# Shaping a nanobody against a PhoU domain-containing protein

The target, a PhoU domain-containing protein from a marine sediment metagenome: MRKGSSFGGDRAESILYLMLVKEENNMTFSKIAFHELETARDKVNHLFNILISGMENNNLDKLKQCEKIESEIDLMVKEIRISHLKRLQNGECMPLSGVVFADIILHLERTGDLLFGISRNLLNIEQY

The starting nanobody: QVQLVESGGGLVQPGGSLRLSCAASGFTVIIYSMGWFRQDPGKEREFVAALDVNDDRTAYADSVKGRFTISRDNAKNTLYLQMNNPKPEDTAVYYCARYEGRKVSDSTSTADYWGQGTQVTVSS

Structure prediction before any mutation:
């Protein structure tokens, strides 16, 4: 059984819950907000796939790549938050939808941190 | 507003090198997939290269593969096309494009914003 599968499940459940809250409250995200969420999700999925490939193939180069991908997630999340704040300030986003959006971004960032942490632990094990 | 401004075009000798830049404003390059297209007079724009923002994959037209390199600088919010060993058939107006969707494509219909273009001329 792979390490971290329970980690990913917990974060995925939190994101799914937020999407259900969005649907049940008839909330909408702008086209730009959806693009930002989907791009962040896909970048986290990319980190996950690289981590799994590094684990399964014992590929230290792929485990080392996780740091670069995580730093890109951090930058991406920062830029998304700035863009989101501007949309709120300009009245382009409803406050309740904005809260759900920010929570989803937070969970994606936390998932990235978790996956990176796993890659760091595995690199330390491989060195010994 | 979204704006793409190409620069770095000009005259280059065969076998030389040239780097095109595309400065983006109104959005950040780390969020969107982007690409380069080129156009001869009277013809449709043709695909040159693309950078997939989701997994950092690059794609190239067969005619430029191994000679051109697409890259981005997130701090400068800029996309690049490094043109090594250009040939006379690479002479064209080069356009920077932002993809509307998350997938890169060789179709112009998948781009929602374009720059004004920069001329590259490779002497014969």
């Amino acid at each position: 059984m792979r390490k971290g599968s329970s980690f990913g499940g917990d974060r995925a459940e939190s994101i799914l819950y937020l999407m259900l809250v969005k649907e049940e409250n008839n909330m909408t995200f702008s086209k730009i907000a959806f693009h930002e969420l989907e791009t962040a999700r896909d970048k986290v999925n990319h980190l996950f796939n690289i981590l799994i490939s590094g684990m399964e193939n014992n590929n230290l180069d792929k485990l080392k790549q996780c740091e670069k991908i995580e730093s890109e997630i951090d930058l991406m999340v920062k830029e998304i938050r700035i863009s989101h704040l501007k949309r709120l300030q300009n009245g382009e986003c409803m406050p309740l939808s904005g809260v759900v959006f920010a929570d989803i971004i937070l969970h994606l960032e936390r998932t990235g941190d978790l996956l990176f942490g796993i890659s760091r632990n595995l690199l330390n094990i491989e060195q010994y | 507003q979204v704006q793409l401004v190409e620069s770095g075009g000009g005259l280059v000798q065969p076998g030389g090198s040239l780097r095109l830049s595309c400065a983006a404003s109104g959005f950040t390059v780390i969020i969107y997939s982007m690409g380069w297209f080129r156009q001869d007079p009277g013809k449709e724009r043709e695909f040159v290269a693309a950078l997939d923002v989701n997994d950092d994959r690059t794609a190239y037209a067969d005619s430029v593969k191994g000679r051109f390199t697409i890259s981005r600088d997130n701090a400068k919010n800029t996309l690049y096309l490094q043109m090594n060993n250009p040939k006379p058939e690479d002479t064209a107006v080069y356009y920077c494009a932002r993809y509307e969707g998350r997938k890169v494509s060789d179709s112009t219909s998948t781009a929602d914003y374009w720059g004004q273009g920069t001329q590259v001329t490779v002497s014969s």

The site is a helical surface. One stretch of the target presents K31, H35, E38, T39, R41, D42, K43 and H46, while another supplies K68, E72, L75, M76, E79 and I80. The binder meets them with its three CDR loops and a little framework. Residues are numbered sequentially along each chain, without an antibody numbering scheme. All structures and outcomes here are computed, and none has been confirmed by experiment.

## Trial 1: I31T

Binder I31, in CDR1, packs against target I80 and makes a backbone hydrogen bond to target H35. With I31T, the nanobody is predicted to be a much weaker binder than the start. No reliable pose emerges. Threonine is smaller and more polar, so lost hydrophobic packing is a plausible cause.

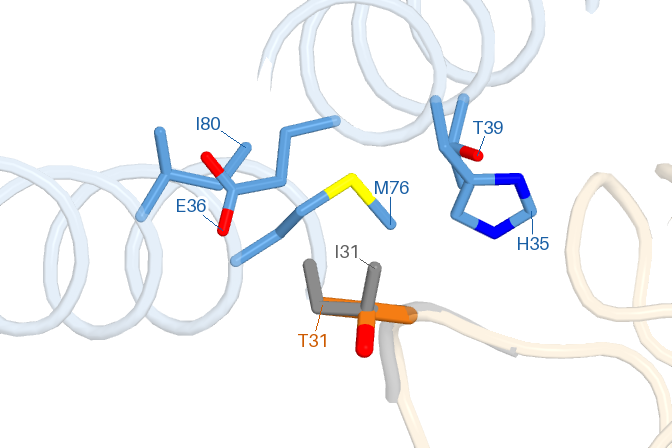
I31T laid onto the earlier pose near target H35, M76 and I80, with the old side chain gray, the new one orange and the target blue. Each close-up shows one of several predicted models, with close polar atoms joined by dashes; some don't hold up in repeat predictions, and the text doesn't count them.

## Trial 2: I30F

Binder I30, also in CDR1, rests on target E72, L75 and M76. When I30F is introduced, predicted binding worsens sharply, and the model cannot place the binder confidently. Phenylalanine is still hydrophobic, but its rigid ring may not fit here.

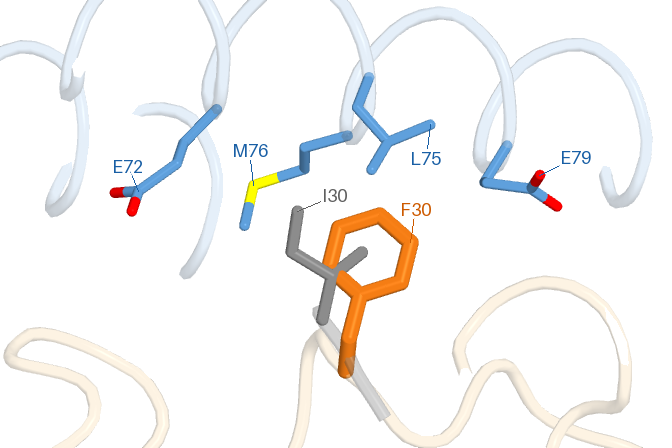
I30F beside target E72, L75, M76 and E79.

## Trial 3: Y32N

In CDR1, binder Y32 packs against target H35. For predicted binding, Y32N is inconsequential, and it is not kept. Asparagine hydrogen-bonds to H35, which may compensate for losing the ring.

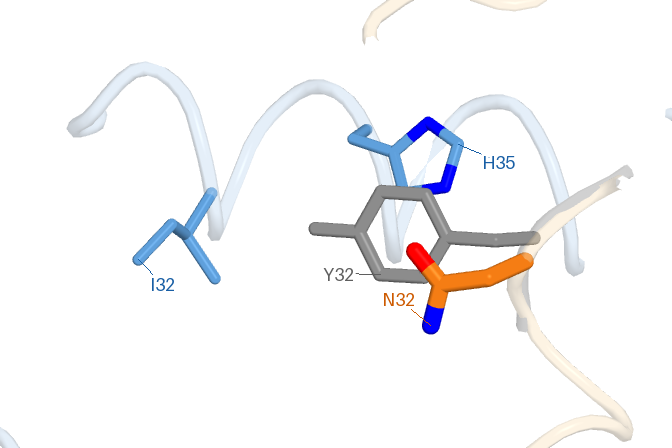
Y32N beside target I32 and H35.

## Trial 4: R57S

Binder R57, in CDR2, has no steady contact with the target. The R57S variant is a stronger binder in the prediction and becomes the best design so far. Serine makes no steady contact either, so the contacts leave the gain unexplained.

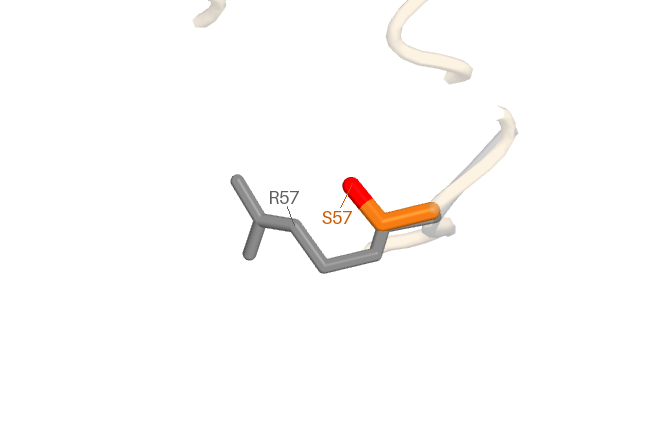
R57S, with no target residue close enough to be drawn.

## Trial 5: D55N

Binder D55, in CDR2, lies against target H46. With D55N, predicted binding holds, and the mutation is set aside. Asparagine keeps the packing and adds a backbone hydrogen bond to H46. The negative charge appears dispensable.

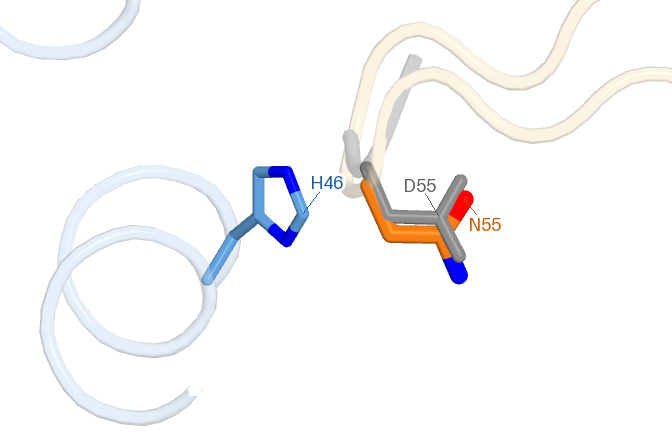
D55N beside target H46.

## Trial 6: T28I + N54D

Binder T28, in CDR1, touches target E79, while binder N54, in CDR2, touches target D42. T28I + N54D is harmful to predicted binding and is dropped. I28 still touches E79, and binder V53 and R102 gain contact with target T39. However, D54 now puts a negative charge against D42. Repulsion is a likely explanation, though neither mutation is tested alone.

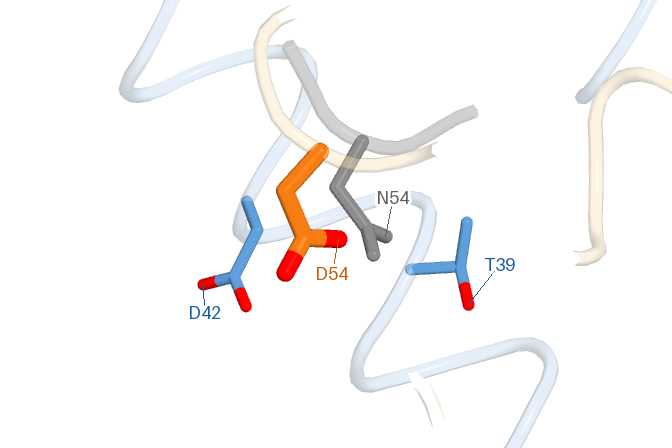
N54D beside target T39 and D42.

## Trial 7: I30F + I31Q

In the best design so far, binder I30 contacts target E72, L75 and M76. Binder I31 contacts target M76 and I80, with its backbone bonded to H35. The I30F + I31Q variant is predicted to bind far more weakly and has no dependable pose. I30F was already damaging alone, so we learn little about glutamine.

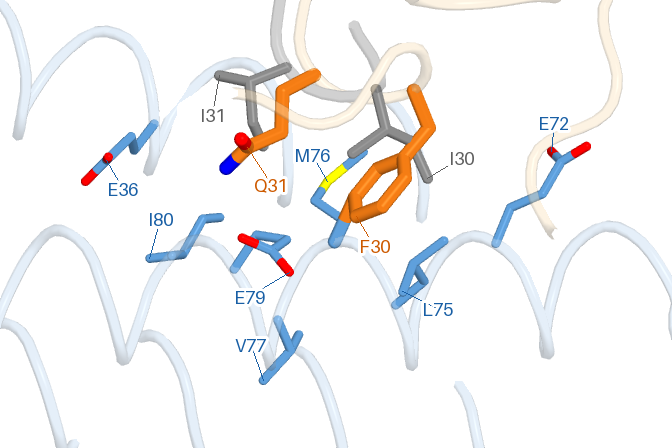
I30F + I31Q near target E72, L75, M76 and I80.

## Trial 8: Y32L

We return to binder Y32 and its contact with target H35. With Y32L, computed binding deteriorates greatly, and no convincing pose is found. Leucine offers neither tyrosine's flat ring nor asparagine's hydrogen bonding, so hydrophobicity alone seems insufficient beside this histidine.

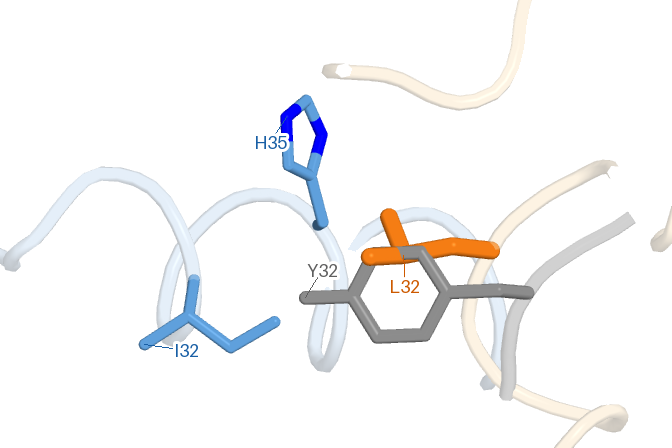
Y32L beside target I32 and H35.

## Trial 9: I30T + Y32N

These mutations replace binder I30, on target E72, L75 and M76, and binder Y32, on target H35. For predicted binding, I30T + Y32N is very harmful, leaving the pose uncertain. Y32N was tolerated earlier, so suspicion falls on the smaller, more polar T30, although the two changes could act together.

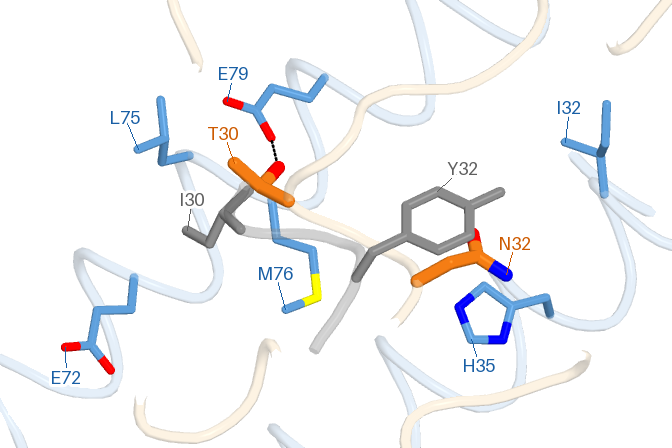
I30T + Y32N near target H35, E72, L75 and M76.

## Trial 10: Y32L + D55W

Binder Y32 and D55 each rest against a target histidine, H35 and H46 respectively. Y32L + D55W makes a far weaker binder in the model, with no trustworthy pose. Y32L alone could account for this, so the effect of tryptophan remains unknown.

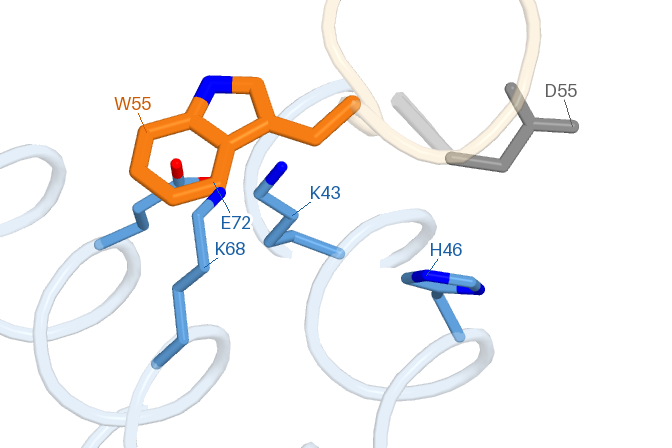
D55W laid onto the earlier pose, near target K43, H46, K68 and E72.

## Trial 11: N54I

Binder N54 packs against target D42. With N54I, predicted binding improves greatly, and this becomes the best design so far. Isoleucine packs on both T39 and D42 of the target and makes a backbone hydrogen bond to K43. Elsewhere, binder D56 gains a salt bridge to target K68, and binder R102 reaches T39.

Polar residues have carbon surfaces too. A branched hydrophobic side chain probably covers them well and seats the loop, without the charge conflict of aspartate.

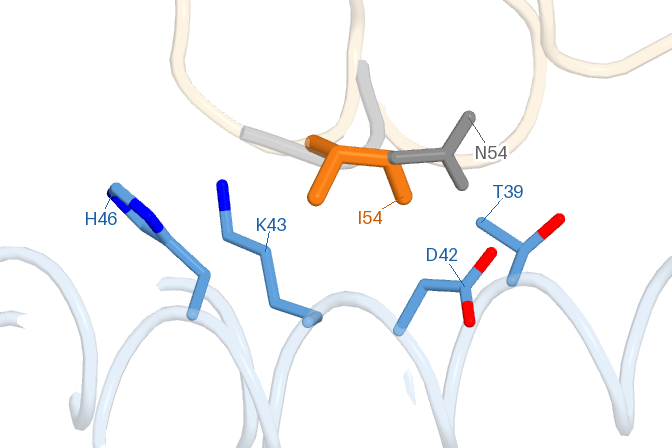
N54I beside target T39, D42, K43 and H46.

## Trial 12: Y32D

Binder Y32 still packs on target H35. Y32D is detrimental to predicted binding and is not adopted. Aspartate hydrogen-bonds to H35 just as asparagine did, so that bond does not guarantee a good substitute. The added charge may be costly to bury.

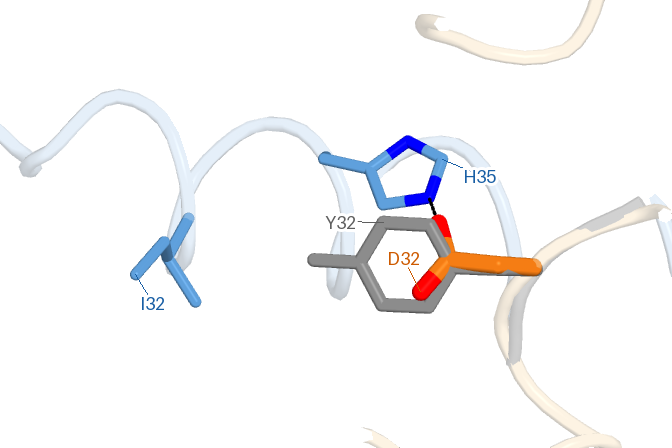
Y32D beside target I32 and H35.

## Trial 13: T28A + I31L

Binder T28 touches target E79, and binder I31 sits on target M76 and I80 with a backbone bond to H35. The T28A + I31L variant is a stronger predicted binder, and both mutations are carried forward. A28 and L31 keep those contacts. In addition, binder I30 reaches target E79, binder V53 reaches T39, and binder I54 reaches H46.

Leucine preserves the hydrophobic bulk that threonine lacked, and the pair may let the loops settle closer. Neither mutation can take the credit alone.

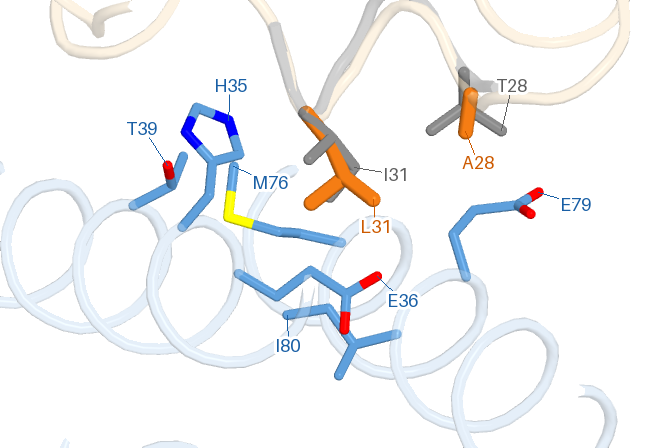
T28A + I31L near target H35, M76, E79 and I80.

## Trial 14: I54F + D55S

Binder I54 now packs on target T39, D42 and H46, with a backbone bond to K43. Binder D55 also contacts H46. With I54F + D55S, predicted binding falls steeply, and the pair is discarded. F54 retains only the D42 contact and S55 scarcely grazes H46, although binder L31 gains contact with target E79. The ring may displace CDR2, but the shorter serine could also contribute.

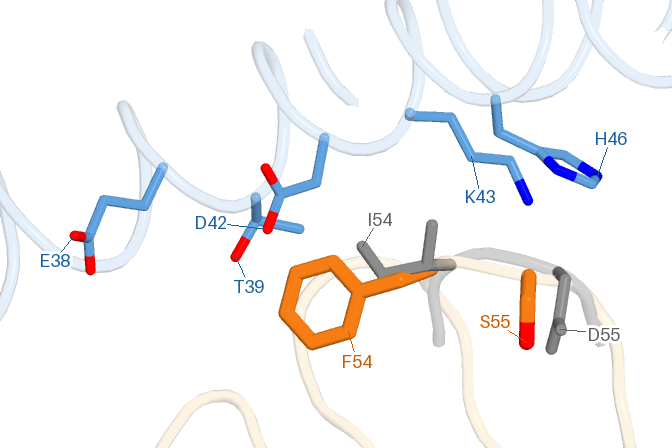
I54F + D55S near target T39, D42, K43 and H46.

## Trial 15: V53P

Binder V53, in CDR2, packs on target T39 and makes a backbone hydrogen bond to target K43. V53P makes little difference to predicted binding and is not kept. Proline retains the bond but loses the T39 contact, while binder I54 gains packing on K43. Also lost are binder I30's contact with target E79, binder D56's salt bridge to K43, and binder R102's packing on E38. These particular contacts seem individually less important than the overall fit.

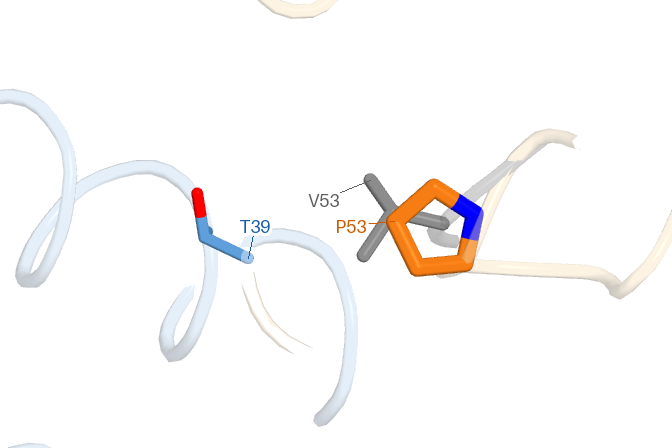
V53P beside target T39.

## Trial 16: G101T

Binder G101, in CDR3, has no steady target contact. The G101T variant is expected to be an equally effective binder, and glycine stays. Threonine makes no lasting contact either, which fits the neutral result.

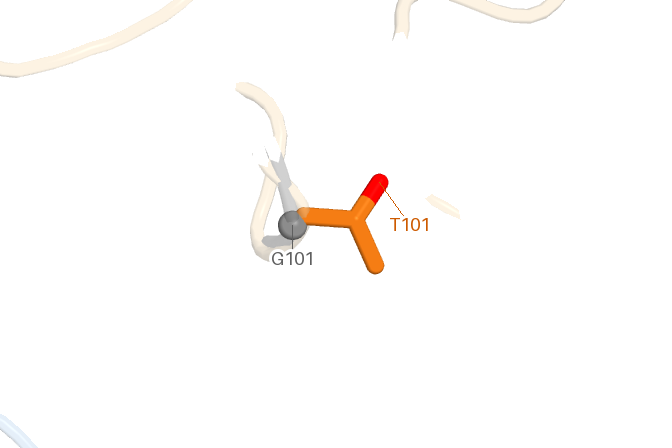
G101T, with no target residue near enough to be drawn.

## The resulting design

The overall best is the design from trial 13, carrying T28A + I31L + N54I + R57S. It is predicted to bind far better than the start, with a confidently modelled interface.

Its sequence: QVQLVESGGGLVQPGGSLRLSCAASGFAVILYSMGWFRQDPGKEREFVAALDVIDDSTAYADSVKGRFTISRDNAKNTLYLQMNNPKPEDTAVYYCARYEGRKVSDSTSTADYWGQGTQVTVSS

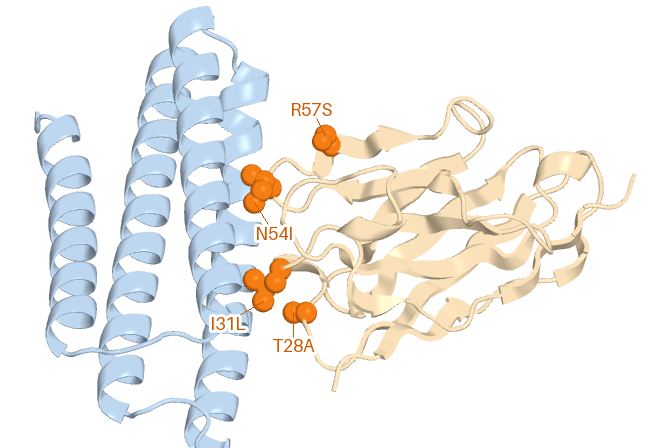
The whole final complex, with the target pale blue, the binder pale orange and the side chains that differ from the start as orange spheres.

## What this target wants from a binder

In CDR1, the predictions favor aliphatic side chains against target L75, M76 and I80: isoleucine at binder position 30, and leucine or isoleucine at 31. Alanine at 28 does well alongside L31. Binder position 32 suits tyrosine or asparagine against target H35.

In CDR2, they favor isoleucine at 54, covering target T39, D42 and H46, which gives the largest single gain. Serine is preferred to arginine at 57, for unclear reasons. Proline at 53 and asparagine at 55 are tolerated, as is threonine at 101 in CDR3.

Salt bridges complete the modelled interface: binder D56 with target K43 and K68, binder E100 with target K31, and binder R102 with target E38 and D42. None of these binder residues was mutated, so their importance is untested.

The predictions argue against phenylalanine at binder position 30, threonine at 31, and leucine or aspartate at 32. Threonine at 30 and aspartate or phenylalanine at 54 also look unfavorable, though each appeared only alongside another mutation.